Client: The target is the Holliday junction nuclease RuvC from Moraxella.

Target sequence: MNILGLDPSLNNFGIAKGILTDTLSITYTDVIQHKIKKDKTKQNSRDINAALHIFRHLYPLLKDIDVIIVEVPIGSQSSRAMVSYGVCIALIGVISHFNPKVIQVSPYDVKKLVGSRTASKEDVIHWVQSKHPTLNLPKAIGKAEHIADAITAIHVGLETKQFKEYYENRSI

Starting minibinder: NDFEDFLDQMSEFFSGNSKLQKIFKKVRDEFLKQYPGKKSDIEFAEKFLKYLIQGFQAYYDEFVN

In silico complex, binder last:
Amino acid sequence: MNILGLDPSLNNFGIAKGILTDTLSITYTDVIQHKIKKDKTKQNSRDINAALHIFRHLYPLLKDIDVIIVEVPIGSQSSRAMVSYGVCIALIGVISHFNPKVIQVSPYDVKKLVGSRTASKEDVIHWVQSKHPTLNLPKAIGKAEHIADAITAIHVGLETKQFKEYYENRSI
Amino acid sequence: NDFEDFLDQMSEFFSGNSKLQKIFKKVRDEFLKQYPGKKSDIEFAEKFLKYLIQGFQAYYDEFVN
């Protein structure tokens, strides 16, 4: 079973691909970063260009993916953060058209898995390294944290009722 | 058509935010009037994504001031 874990963000979109047999093996990781040139690029075009860049990167990865597990951020009270949240949800929604099952998990569930509601980004990275000791994460914490969040999203999703029901009902 | 059915179902991704869900439904309805369901799935998806982001940006601009 091929699983894609996502940590959505317009600036730092975390990706992990795994193969589930008896154990979970991580076979691909990335962070999609979209730097806008500081020139006279219109603000309205920035979010569109970032979203299309992410979509075009993700679309080729969807081949043979059975399940997407995505960490959905908790809604924000800021109007600007709310627009970014809406764009990320729109990306996930559009991607689901191409047949993968989508399971949403919360940031709270990720921290519960790691063992603390106040777990730091370093705690999550260390937890991932303990579960996947041969996995080479980037040295830059700004990249490693997003990949680690995508991987822990997979681990959380595997424990959900939604995934267990999907897995039990799959064709053999 | 399958893509129109998908767009109707997609609103549930925004169930956690009624304002974003209302904007989504408005953009969906306007987009479907202009784009009947005989386009390539990728081209249709990219055009819809652009329209939806423009809708969310308009909401933000409206709310900030």

Consultant: All structures and binding changes here are predictions, not measurements.

Client: In the binder's third helix, F56 rests against target G86. Does the F56G mutant bind less well than the starting baseline?

Consultant: Yes, it is predicted to bind far less well, so F56 stays. No reliable bound arrangement emerges. Glycine probably removes the nonpolar bulk covering G86 and may destabilize the binder's helix.

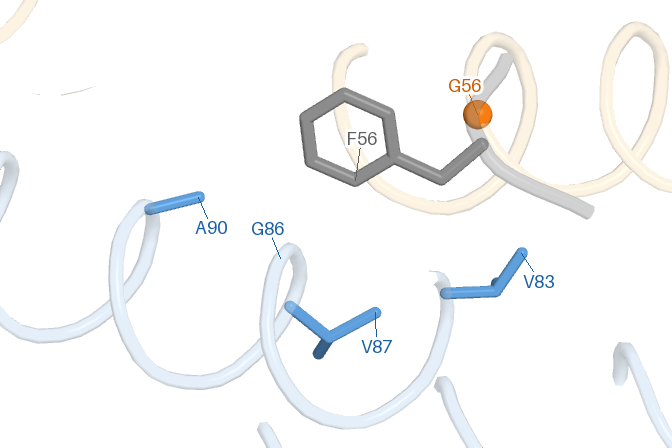
F56G near target V83, G86, V87 and A90, with the old side chain gray, the new residue orange and target residues blue. These views use one predicted model apiece and draw its polar contacts as dashes; the text goes by what most predictions agree on, which may be fewer bonds.

Client: Binder loop residue S40 has no consistent target contact. Is S40V better, worse or equivalent?

Consultant: A better binder, as modelled, and the new baseline. Valine meets target H97, and contacts shift elsewhere: binder F13 reaches target Q104, while binder F3 leaves H97. A compact nonpolar group probably suits the histidine ring.

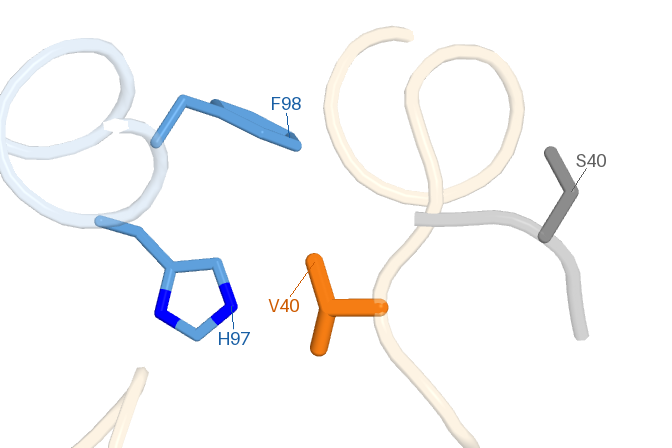
S40V near target H97 and F98, with the old binder overlaid on the new pose.

Client: K19, in the binder's second helix, has no regular target partner. How does K19I compare with the baseline?

Consultant: It is expected to bind about as well, so the baseline stands. Isoleucine finds no partner either, which may explain the tie. Binder D61 gains a hydrogen bond to target S79, while binder L20 leaves target M82.

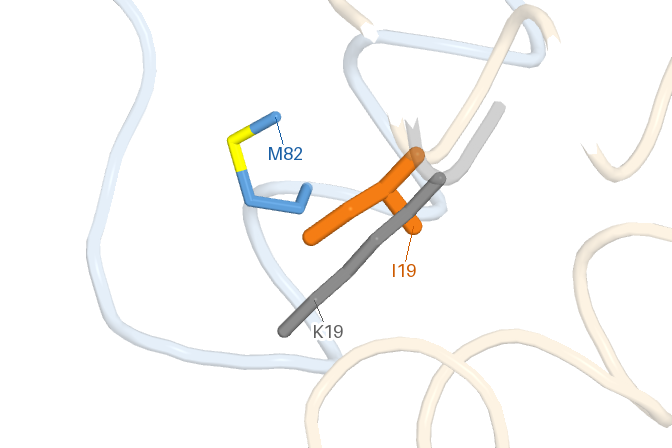
K19I near target M82.

Client: F14, in the binder's first helix, lies against target I89 and A90, while K19 is unengaged. Which way does F14I+K19M shift affinity?

Consultant: Downward, by prediction, so neither is kept. I14 only grazes I89, and M19 stays free. Losing the ring's reach across that nonpolar patch is a plausible cause, though F14I is not isolated.

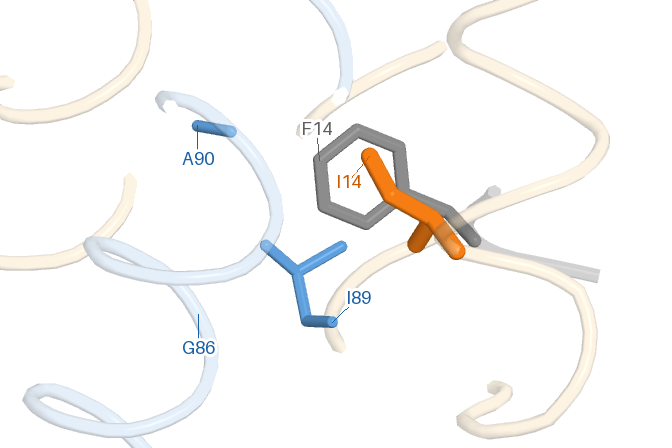
F14I near target G86, I89 and A90.

Client: In the binder's third helix, I53 touches target I48 and V87, and Q54 touches I48. Does I53R+Q54W bind less well?

Consultant: Yes, far less well in the prediction, and both are dropped. R53 meets target S45 and I48 but not V87, W54 has no lasting contact, and binder L49 loses target A90 and L91. Charge in a nonpolar patch, added bulk, or both may disturb the helix's seating.

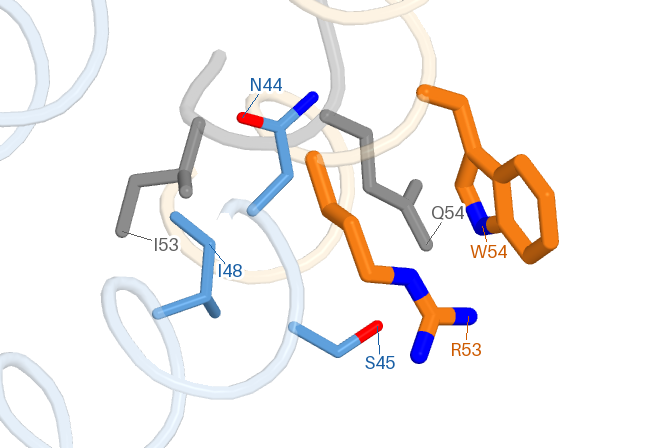
I53R+Q54W near target N44, S45 and I48, with the old binder overlaid on the new pose.

Client: Along that helix, I42 contacts target F55 and Y59, and Y60 contacts target S79 and V83. Is I42P+Y60A better, worse or equivalent?

Consultant: Better, as computed, so both join the baseline. P42 adds target F98 to its partners. A60 keeps only S79, which binder F63 now reaches too. Proline is often tolerated at a helix's start and may nestle among these aromatic rings, but either mutation could be responsible.

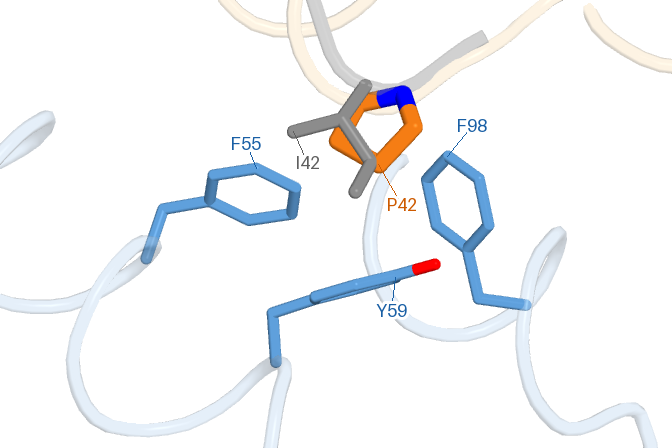
I42P near target F55, Y59 and F98.

Client: The binder's first-helix Q9 hydrogen-bonds to target S96. Its third-helix Q57 bonds to the backbone of target N44 and touches I48. How does Q9R+Q57N compare?

Consultant: It is predicted to bind more tightly, and both carry forward. R9 loses the hydrogen bonding but lies along target S96 and P100. N57 touches N44 and hydrogen-bonds to target D47, which binder I53 now contacts too. The shorter amide may suit D47, though the two mutations' effects cannot be separated.

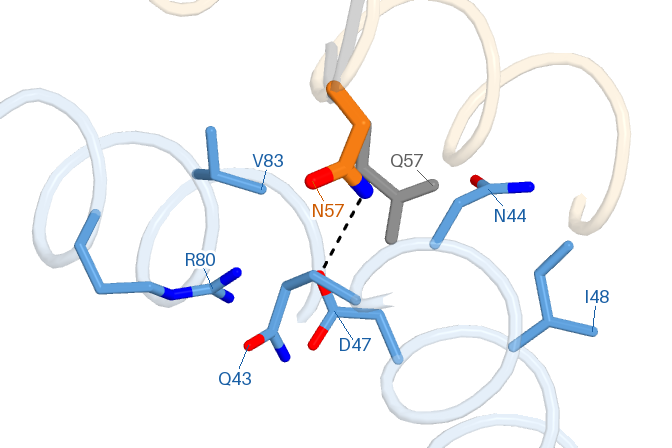
Q57N near target residues including N44, D47 and I48.

Client: Binder loop residue V40 sits against target H97. Which direction does V40Q move affinity?

Consultant: Sharply downward, as modelled, so valine stays. Glutamine still touches H97, but binder D2 loses its hydrogen bond there, and binder R9 and P42 leave target S96 and F98, respectively, despite gains elsewhere. Contact alone seems insufficient: valine's compact, nonpolar shape may help seat this region.

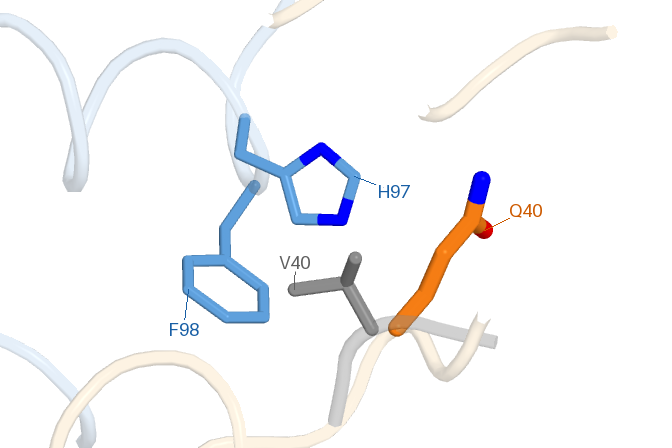
V40Q near target H97 and F98.

Client: The binder's first-helix F6 meets target V94 and H97, and its loop residue D41 skims target F98. Does F6Y+D41H bind less well?

Consultant: Yes, predicted binding is weaker, and neither is retained. The contacts are unchanged and do not explain it. Burying tyrosine's hydroxyl or losing an aspartate just before a helix could each carry a cost.

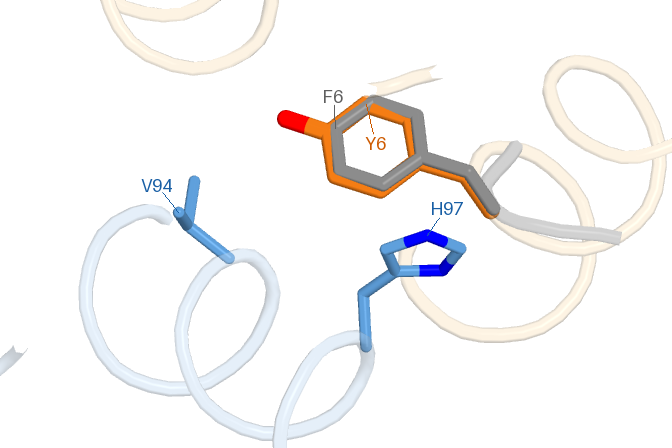
F6Y near target V94 and H97.

Client: Binder loop residues P36 and K38 lack stable target contacts. Is P36G+K38E better, worse or equivalent?

Consultant: Worse, by computation, so the baseline holds. Neither new residue engages the target, and binder F14 and L49 actually gain contacts, so the interface offers no clear reason. A looser loop or the charge reversal might be responsible.

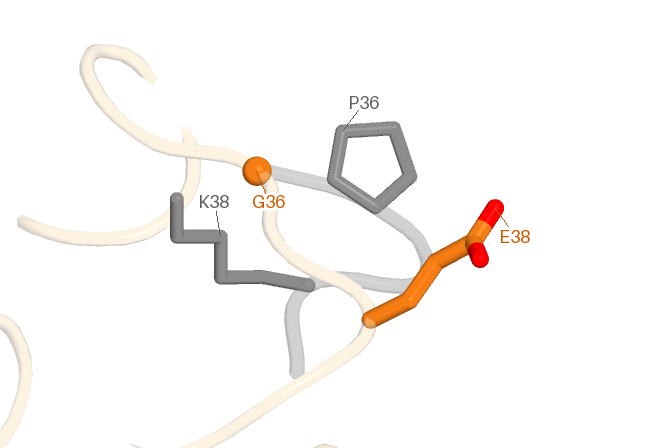
P36G+K38E, with no target residue close enough to draw.

Client: In the binder's loops, G37 is unengaged and V64 touches target S79. How does G37K+V64G compare?

Consultant: Its expected binding matches the baseline's, and it is not adopted. K37 stays free and G64 just brushes S79. Binder F63 leaves target M82 and V83, while binder K19 and F56 pick them up, perhaps compensating.

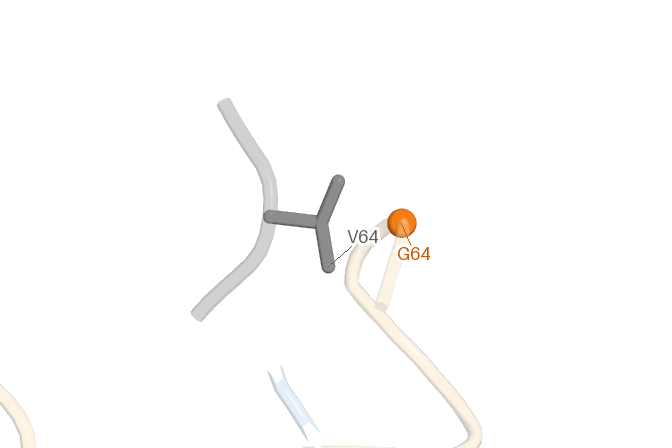
V64G, with the old binder overlaid on the new pose and no target residue close enough to draw.

Client: S11, in the binder's first helix, makes no persistent target contact. Which way does S11A shift affinity?

Consultant: Neither way; predicted affinity is about unchanged, and S11 remains. Alanine also stays out of the interface, presumably why it matters little.

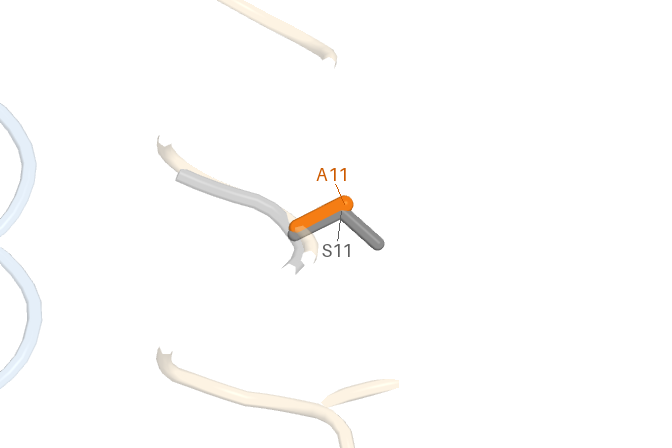
S11A, with no target residue near enough to show.

Client: In the binder's third helix, Q54 touches target I48, and F56 covers target G86 and V87. Does Q54S+F56M bind less well?

Consultant: No, about as well in the prediction, leaving the baseline unchanged. S54 hydrogen-bonds to target N44, and M56 spans target V83, G86 and V87. Set beside F56G, this suggests that position 56 needs nonpolar bulk more than an aromatic ring.

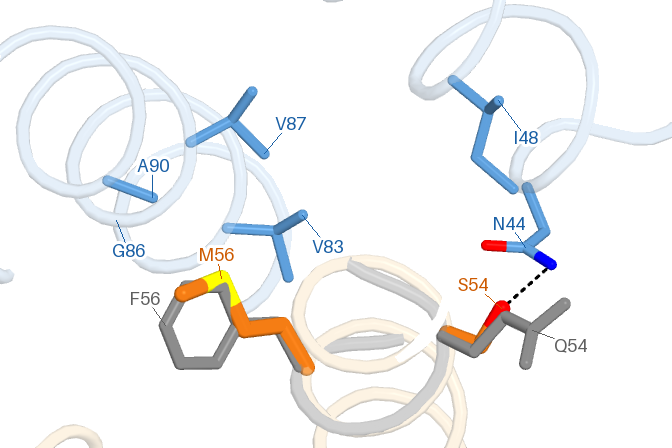
Q54S+F56M near target N44, I48, V83, G86, V87 and A90.

Client: The binder's second-helix K26 has no fixed target partner, and Q54 still touches target I48. Is K26E+Q54S better, worse or equivalent?

Consultant: Equivalent, as modelled, so neither is kept. E26 stays clear of the target. S54 again exchanges the I48 contact for a hydrogen bond to target N44, apparently an even trade.

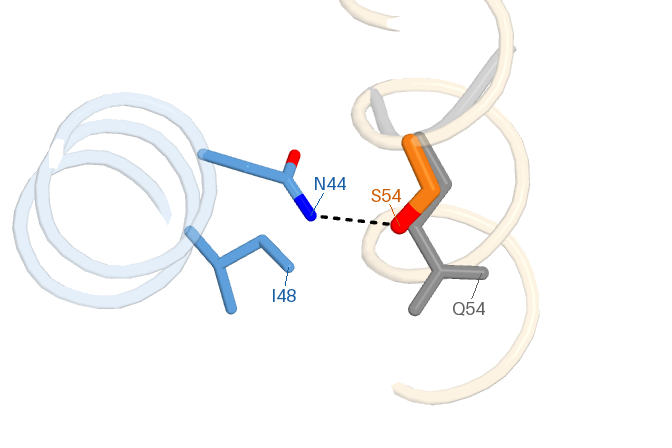
Q54S near target N44 and I48.

Client: The binder's third-helix K50 leans on target I48 and L52. How does K50I compare?

Consultant: It is computed to bind much as the baseline does, and lysine stays. Isoleucine touches the same residues, suggesting that lysine's hydrocarbon stem already supplies the useful nonpolar surface.

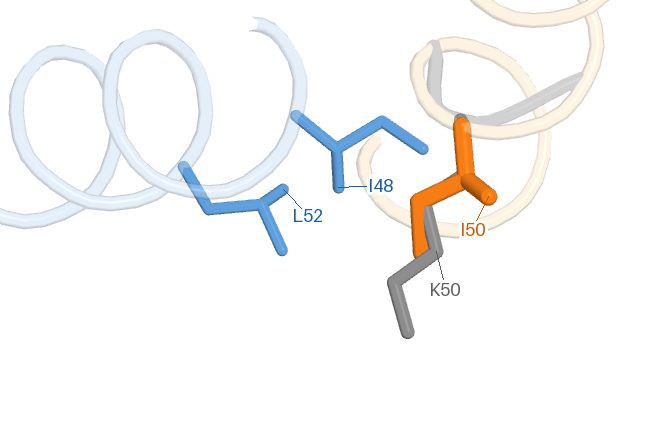
K50I near target I48 and L52.

Client: The binder's first-helix E12 lacks a consistent contact, while Q54 meets target I48. Where does E12G+Q54S move affinity?

Consultant: In neither direction, by prediction, so the baseline remains. G12 is unengaged and S54 again bonds to target N44. Glycine can weaken a helix, but no net cost shows here.

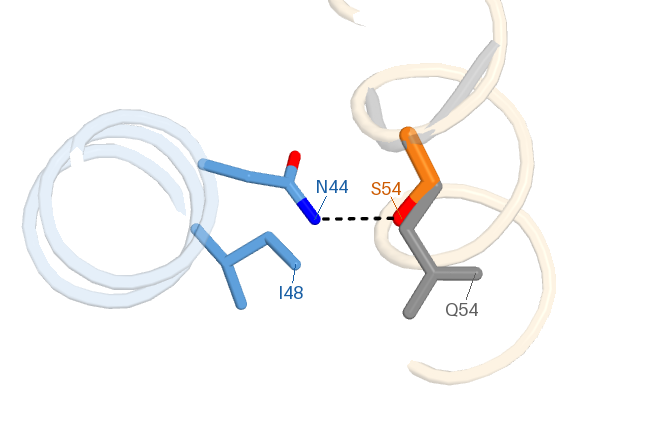
Q54S beside target N44 and I48.

Client: Which design is best overall?

Consultant: The Q9R+S40V+I42P+Q57N+Y60A mutant. It is predicted to bind far better than the start, with a confidently modelled interface.

Final sequence: NDFEDFLDRMSEFFSGNSKLQKIFKKVRDEFLKQYPGKKVDPEFAEKFLKYLIQGFNAYADEFVN

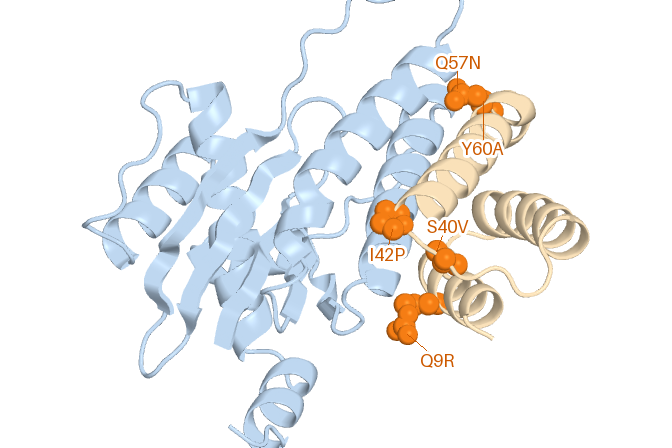
The final complex, with the target pale blue, the binder pale orange and side chains that differ from the start as orange spheres.

Client: What does this target want from a binder?

Consultant: The predictions favor broad nonpolar coverage of the target helix running from S79 to F98, where small G86, A90 and G93 leave room for large side chains. Binder F6, M10, F13, F14, L20, L49, I53 and F56 provide it, with methionine apparently acceptable at 56. Near target H97 and F98, they favor compact nonpolar residues: valine at binder position 40, the only gain isolated to one mutation, and possibly proline at 42.

Polar contacts border this core, pairing binder D2 with target H97, binder N57 with target D47, and binder E46 with target R56 in a salt bridge, though their individual worth is untested. Binder positions 50 and 54 tolerate isoleucine and serine, respectively.

The predictions argue strongly against glycine at binder position 56, glutamine at 40, and I53R+Q54W. They also disfavor the pairs that shrink F14, add a hydroxyl to F6, or alter P36 and K38, so even a loop outside the interface deserves care.